# Substitutions in a minibinder against a bacterial DUF6908 domain-containing protein

Target, a bacterial DUF6908 domain-containing protein: MLFLTHLTTLEPALLNRTGTAVKIVNEPYMALTVENIGLGPRGLPALSICHYGEQNGDLMRDPEMCFELEIEGDRLKEAHPYYFRNDYAGFEQNAIDEDTKIICARMIREQRAFSETWSRNLIEQGFLRAHQATKSA

Starting minibinder: DKDSLLMEVLSLMPSFPLTDEEKMEVIAAYRAFPSKGGSDREEGAREFLREMREYLEKIQERRQ

Here is the predicted structure of the unmutated complex.
């Protein structure tokens, strides 16, 4: 997911500090939150990336994805999806079984394809520029 | 498969700044799409996605 490669270059703490979070506001699009959530199901560092909608004051994930991070040196080499959730659709995918660690290859392919489309949308919609604008304030 | 279509619908939606109401309309349209399969279902799913994209593009143009 190219978006995460760019964002983690701008915010290196996302790679190595649990609880580091970035919120990007880019009207008229949903706000985006990226957070280091500690370790994923295979023991690698993990990020959550989530668009939040609102329905009567309740936050709605549209969607949330989680990635385990393959880090090389100080840089993100690859983000491996393992989780997808959409609250409007009531839909959730856990691609790695929490107990057995067995990987559902179909879910991985679906989540990766989604993430590539989402990455392109986020870049074209100017989320990196919006983040940089708040940093220089 | 029905889960695959849902993922494609959900993949289409972030391309547009949709309201909650518009998101629920898209999901309702997906839920109304016939669940019973056949050789024509995959072609019908592609047509559904094409029509949904065109609809979303139109409502975005009207808002701008």
């Amino acid at each position: 997911m190219l978006f995460l490669t760019h964002l983690t270059t701008l915010e290196p703490a996302l790679l190595n500090r649990t609880g580091t979070a970035v919120k990007i506001v880019n009207e008229p699009y949903m706000a985006l939150t990226v957070e280091n959530i500690g370790l994923g199901p295979r023991g690698l560092p993990a990020l959550s990336i989530c668009h939040y909608g609102e329905q009567n004051g309740d936050l709605m994930r549209d969607p949330e994805m989680c990635f385990e991070l393959e880090i090389e040196g100080d840089r993100l080499k690859e983000a491996h999806p393992y989780y997808f959730r959409n609250d409007y659709a009531g839909f959730e995918q856990n691609a790695i079984d929490e107990d057995t660690k067995i990987i559902c290859a179909r879910m991985i392919r679906e989540q990766r394809a989604f993430s590539e489309t989402w990455s392109r949308n986020l870049i074209e919609q100017g989320f990196l520029r919006a983040h940089q604008a708040t940093k220089s304030a | 498969d029905k889960d695959s279509l849902l993922m494609e619908v959900l993949s289409l939606m972030p391309s547009f700044p949709l309201t909650d109401e518009e998101k629920m309309e898209v999901i309702a349209a997906y839920r109304a799409f016939p669940s019973k399969g056949g050789s024509d279902r995959e072609e019908g799913a592609r047509e559904f996605l094409r029509e949904m994209r065109e609809y979303l593009e139109k409502i975005q143009e009207r808002r701008q």

All structures and binding outcomes described here were predicted computationally, and none was measured in an experiment.

## The two binder helices

The Ser11Arg/Lys23Arg/Met24Phe/Ile27Trp mutant was predicted to be far less able to bind the target than the starting design, which remained the baseline, the best design so far. In the baseline, Ser11 on the binder's first helix lay against target Phe114. On the second helix, Lys23, Met24 and Ile27 gathered around target Tyr88, with Lys23 also forming a salt bridge to target Asp62. Every replacement was larger, so crowding was plausible, but the mutant could not be placed reliably on the target and no single substitution could be blamed.

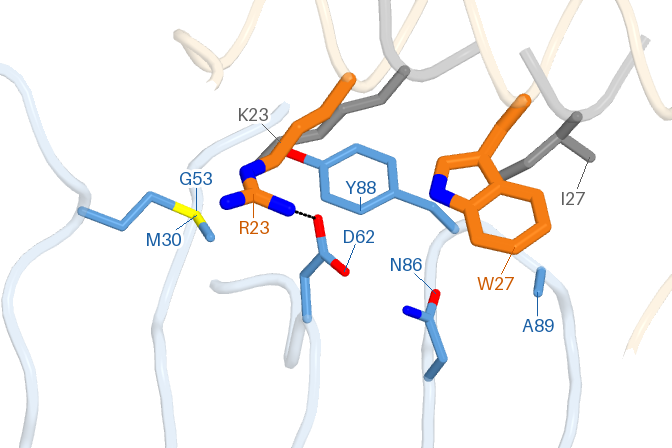
Lys23Arg and Ile27Trp near target Asp62, Tyr88 and Ala89, with old side chains in gray, new ones in orange and target residues in blue. Only one of the repeated predictions is pictured each time, with dashes for its possible hydrogen bonds; only those that persist from model to model count as bonds in the text.

With Leu6Gln/Leu10Phe/Asp20Glu/Arg31His, predicted binding fell steeply. Binder Leu6 had rested on target Phe91, and Leu10 against target Phe84, Asn86 and Ala89. Binder Asp20 and Arg31 had made hydrogen bonds to target Tyr88 and the backbone of Ala89, respectively. Nonpolar packing and polar contacts were thus altered together, and no dependable complex emerged to separate their effects.

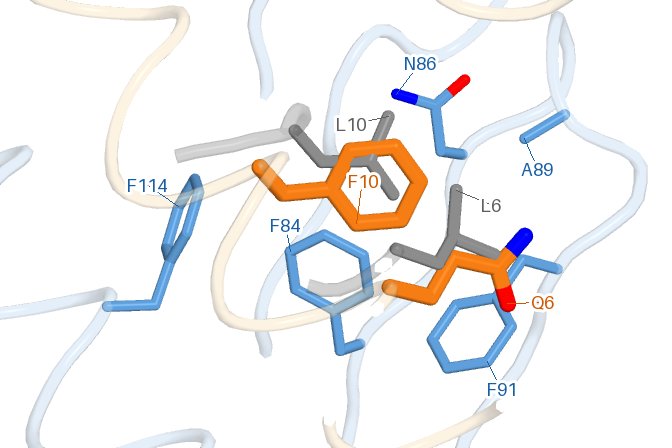
Leu10Phe and Leu6Gln beside target Phe84, Asn86, Ala89 and Phe91.

The Asp20Gly mutant, built from the same baseline, was the weaker predicted binder. Aspartate had lain against target Gln55 and Tyr88 and hydrogen-bonded to the tyrosine, whereas glycine only grazed Tyr88. Binder Pro17 also lost contact with target Tyr29. These losses may have contributed, as may the flexibility that glycine brings to a helix.

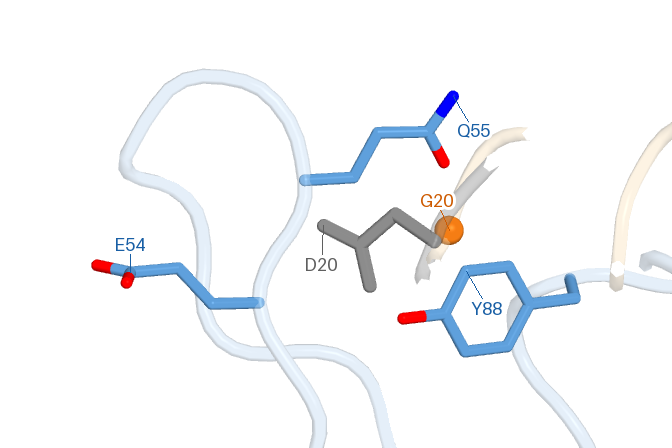
Asp20Gly beside target Glu54, Gln55 and Tyr88.

## The first helix at target Phe84 and Phe114

In the computational screen, Leu10Tyr was predicted to weaken binding severely. Leucine had offered a compact, nonpolar side chain to target Phe84, Asn86 and Ala89. Tyrosine's rigid ring and hydroxyl group may have fitted that space poorly, although the model gave no trustworthy arrangement in which to check this.

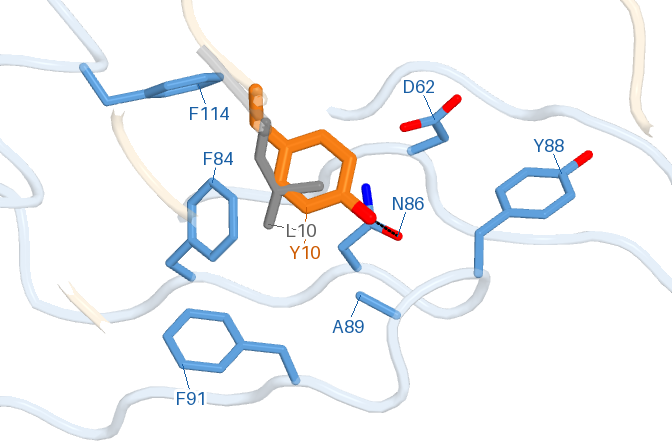
Leu10Tyr among target Phe84, Asn86, Ala89 and their neighbors.

Leu6Met/Leu10Val/Ser15Thr/Lys23Tyr was expected to leave the binder much less able to engage the target. The substitutions shortened the side chain facing target Phe84 and removed the charge that paired with target Asp62. They also altered the binder's contact with target Phe91 and its serine that had hydrogen-bonded to target Asn121. The mutant's placement was uncertain, and the individual contributions remained unresolved.

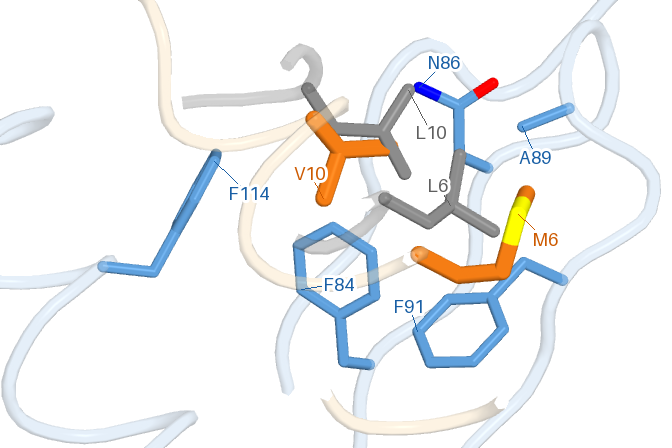
Leu10Val and Leu6Met near target Phe84, Asn86, Ala89 and Phe91.

When Leu10Trp was introduced, computed binding dropped sharply. Tryptophan still touched target Asn86 and gained a hydrogen bond to target Asp62, but it gave up leucine's packing against Phe84 and Ala89. Further along the helix, binder Pro14 and Ser15 lost their hydrogen bonds to target Gln125 and Asn121 and instead met Trp118 and His51. The large ring appeared to disturb the seating of the helix, at a cost the new contacts did not repay.

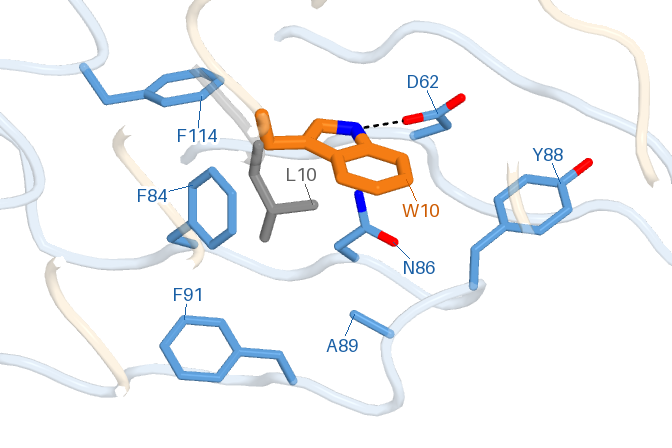
Leu10Trp with target Asp62, Phe84, Asn86 and Ala89.

The Ser11Tyr mutant was a far weaker predicted binder than the baseline. Tyrosine lay against target Phe114 just as serine had, so the contacts did not explain the decline. One possibility was that the helix passed too close to Phe114 to accommodate a bulky side chain comfortably.

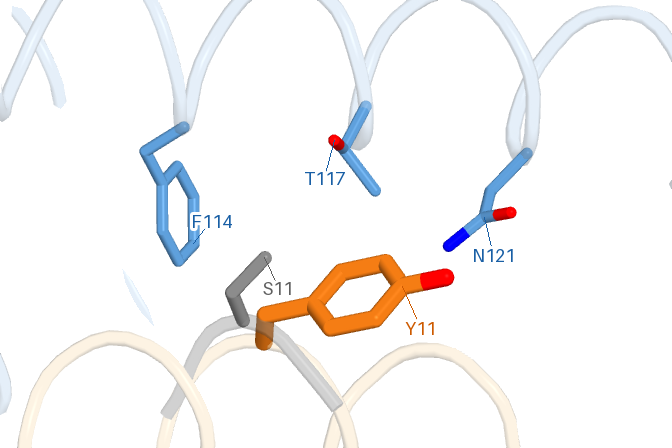
Ser11Tyr beside target Phe114, Thr117 and Asn121.

## The second helix at target Asp62

Lys23Tyr, tested alone, was predicted to weaken binding greatly. Lysine had suited this site because its hydrocarbon stem could lie along target Tyr88 while its positive tip paired with target Asp62. Neutral tyrosine could not supply that salt bridge, a likely reason for the decline, though no reliable bound structure was obtained.

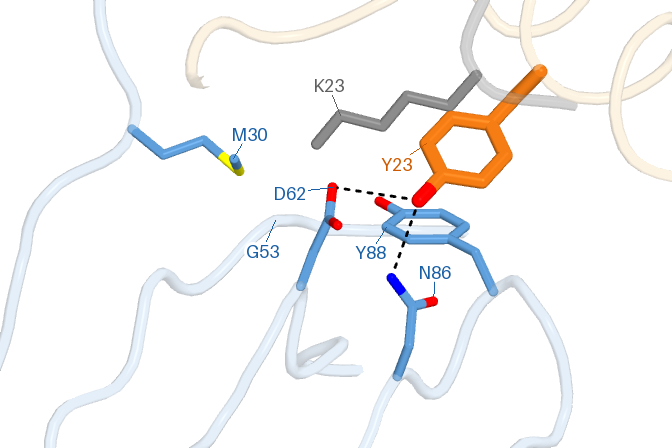
Lys23Tyr near target Asp62 and Tyr88.

The Lys23Trp mutant was modelled as less able to bind, though the penalty was smaller than with tyrosine. Tryptophan kept the packing against target Asp62 and Tyr88 but lost the salt bridge. Elsewhere, binder Asp1 paired with target Arg106, and binder Ser15 exchanged its hydrogen bond to Asn121 for bonds to Met30 and Gln125. Binder Pro14 and Pro17 lost their links to target Gln125 and Pro28. Retained packing and new contacts may have partly offset the missing charge.

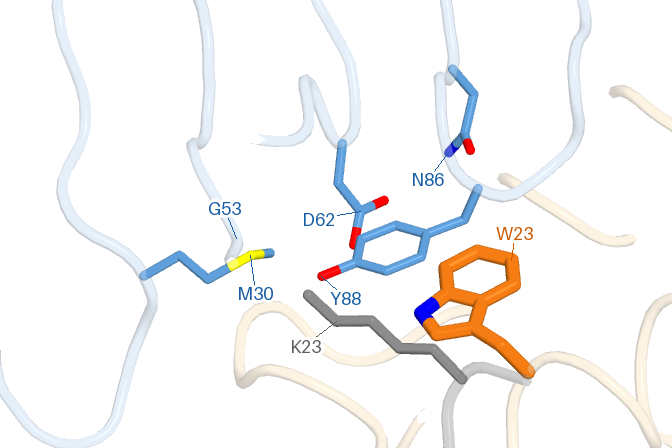
Lys23Trp beside target Met30, Asp62 and Tyr88.

With Lys23Glu, predicted binding went down a long way. Glutamate still lay against target Tyr88, but it placed a negative charge near target Asp62, presumably turning attraction into repulsion. The salt bridge between binder Asp1 and target Arg106 appeared again without rescuing the mutant. Together, these single substitutions pointed to the value of a positive charge at position 23.

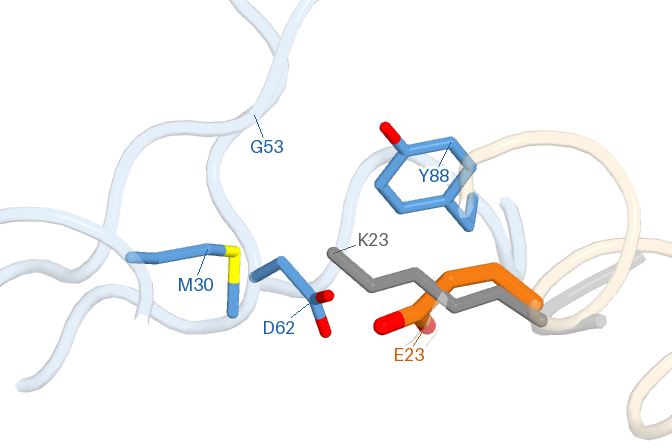
Lys23Glu near target Asp62 and Tyr88.

## Around target Ala89 and Phe91

The Leu6Val mutant was predicted to be neither appreciably stronger nor weaker than the baseline, and it was not adopted. Valine rested on target Phe91 as leucine had, suggesting that a shorter nonpolar side chain was sufficient for this contact.

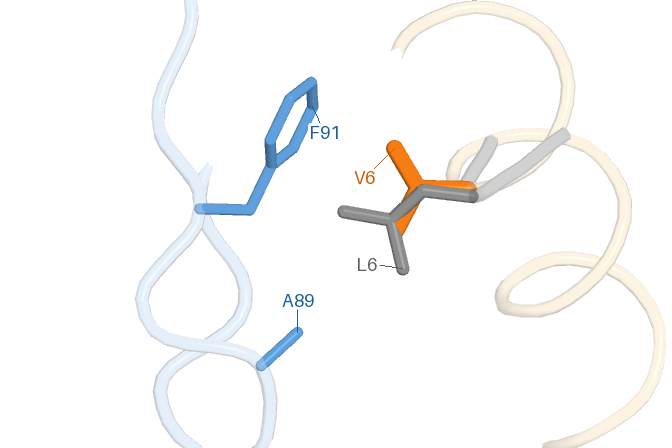
Leu6Val beside target Ala89 and Phe91.

In the screen, Leu10Arg was predicted to weaken binding drastically. The binder took up a different position on the target, with arginine against Tyr88 and away from leucine's partners Phe84, Asn86 and Ala89. A long, charged side chain would be costly to bury there. As with tyrosine and tryptophan, the result suggested a site suited to leucine's modest size and nonpolar character.

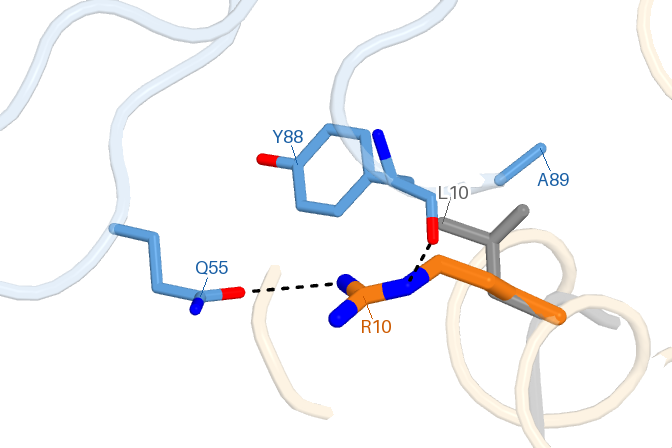
Leu10Arg near target Gln55, Tyr88 and Ala89, with the old binder superimposed on the new pose.

Arg31Gln was expected to leave the binder far less able to bind. Arginine had reached from the second helix to the backbone of target Ala89. In the mutant, the binder sat differently, and glutamine hydrogen-bonded to target His51 and Asn121 while touching Trp118. Arginine's long reach may therefore have helped to fix the original orientation.

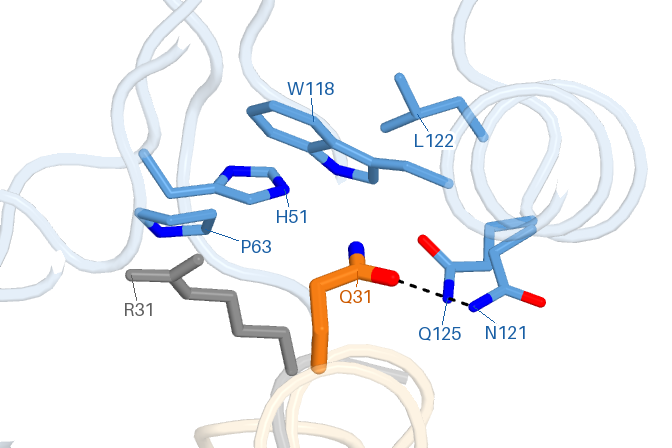
Arg31Gln near target His51, Trp118 and Asn121, with the old binder superimposed on the new pose.

## The first helix along target Phe114, Trp118 and Asn121

When Ser15Gly was made, predicted binding went up, and this mutant became the baseline. Serine's hydrogen bond to target Asn121 gave way to a backbone-to-backbone bond with target Met30. Binder Pro14 settled against target Phe114 and Trp118, although it lost its bond to Gln125, and binder Pro17 left target Tyr29. Glycine's small size and backbone freedom may have let the end of the helix lie closer to the aromatic residues. The Met30 bond alone was an unlikely explanation, since it had also appeared with Lys23Trp.

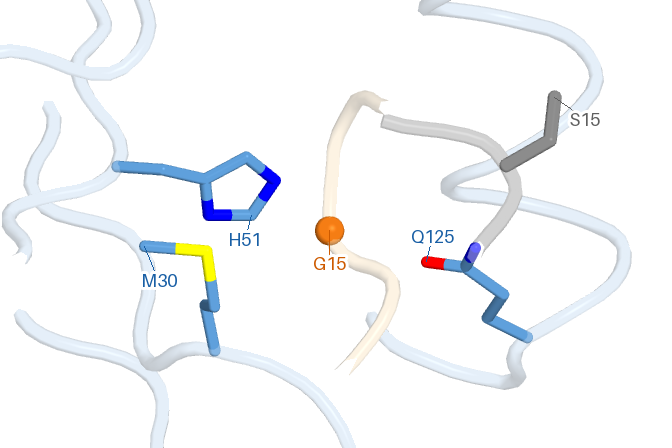
Ser15Gly near target Met30, His51 and Gln125, with the old binder superimposed on the new pose.

The Asp3Trp/Met7Gln/Leu10Ile/Ile27Met mutant, built on Ser15Gly, was by far the weaker predicted binder and was set aside. Binder Met7 had spanned target Phe84, Phe91, Glu110, Gln111 and Phe114, a largely aromatic patch that polar glutamine might suit poorly. However, the other substitutions changed side chains facing target Phe91, Phe84 and Tyr88 at the same time. Without a credible complex, the loss could not be assigned to any one of them.

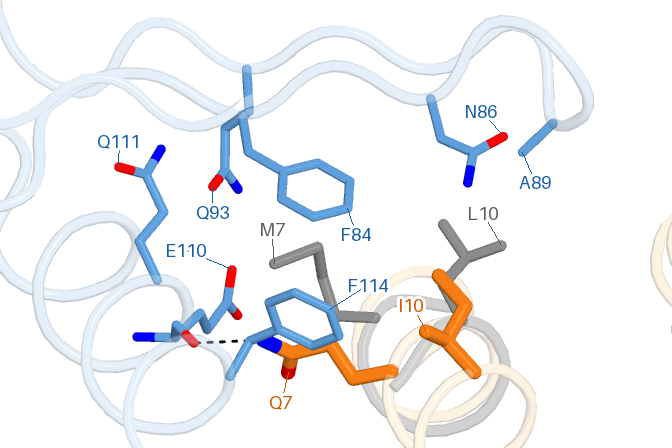
Met7Gln and Leu10Ile near target Phe84, Asn86, Glu110, Gln111 and Phe114.

Ser11Ala, added to Ser15Gly, was predicted to strengthen binding, and the double mutant became the baseline. Alanine kept the contact with target Phe114, and binder Pro17 regained target Tyr29. A methyl group probably suited the aromatic ring better than serine's hydroxyl, and alanine also favors helix formation. Set beside Ser11Tyr, the result suggested that this position needed a small, nonpolar residue.

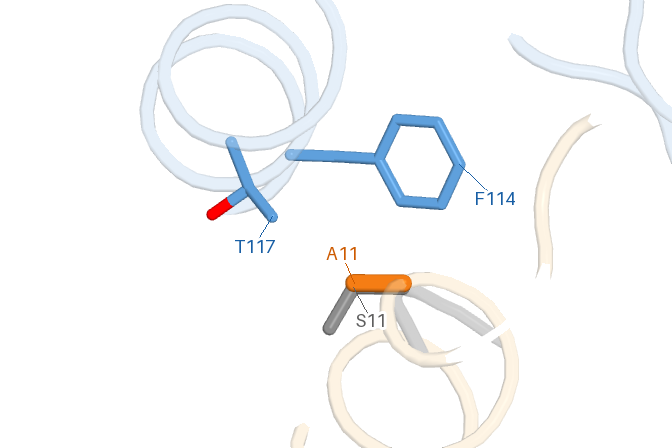
Ser11Ala beside target Phe114 and Thr117.

Pro14Thr/Asp20Pro/Pro34Val/Ser35Ala was predicted to leave that baseline better able to bind, and these substitutions were retained. Thr14 preserved proline's packing against target Phe114 and Trp118, added a hydrogen bond to Asn121 and restored the backbone bond to Gln125. Binder Lys23 gained contact with target Met30, while binder Gly15 lost its bond to that residue. Pro20 only brushed target Glu54 and Tyr88, and positions 34 and 35 had no persistent target contact before or after.

Threonine, with both a methyl and a hydroxyl group, was a plausible source of the gain, but it was never tested alone. The result also implied that Asp20's hydrogen bond was dispensable in this setting, so the earlier Asp20Gly penalty may have owed something to flexibility.

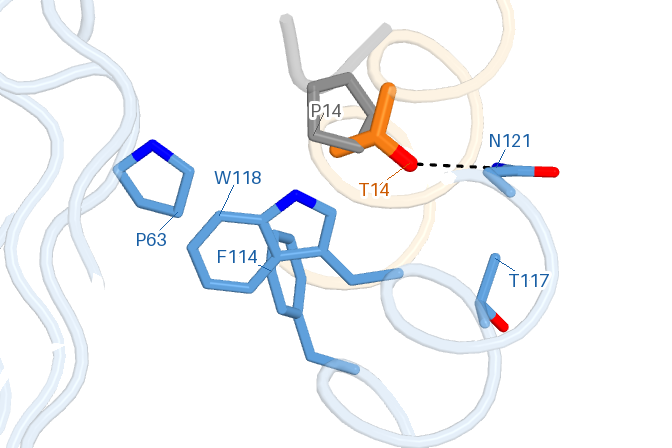
Pro14Thr among target Phe114, Thr117, Trp118 and Asn121.

## The interface as a whole

The best design was Ser11Ala/Pro14Thr/Ser15Gly/Asp20Pro/Pro34Val/Ser35Ala. It was predicted to bind far better than the starting design, and its interface was modelled with confidence.

Its sequence was: DKDSLLMEVLALMTGFPLTPEEKMEVIAAYRAFVAKGGSDREEGAREFLREMREYLEKIQERRQ

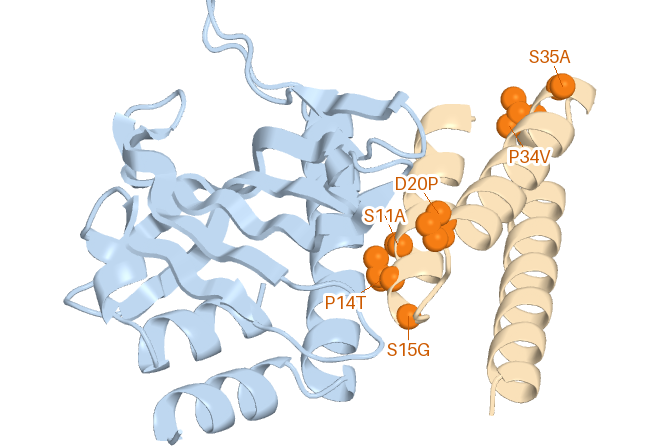
The whole final complex, with the target in pale blue, the binder in pale orange and side chains that differ from the start as orange spheres.

On the binder's first helix, the predictions favored nonpolar side chains matched to the available space. Leu10 fitted against target Phe84, Asn86 and Ala89, and Met7, never varied alone, spanned the neighboring aromatic patch. Position 6 accepted leucine or valine against target Phe91. Small residues were preferred further along, with Ala11 against target Phe114 and Thr117, and glycine at position 15. Thr14 combined packing and hydrogen bonding in the best design, though its separate contribution was unknown.

On the second helix, the predictions favored positively charged Lys23 opposite target Asp62 and long Arg31 reaching the backbone of target Ala89. Binder Met24 and Ile27, changed only in combinations, supplied nonpolar packing around target Tyr88. The predictions argued against large aromatic residues or arginine at position 10, tyrosine at 11, glycine at 20, aromatic or acidic residues at 23, and glutamine at 31. New polar contacts did not make up for losing the Leu10 packing or the Lys23 salt bridge.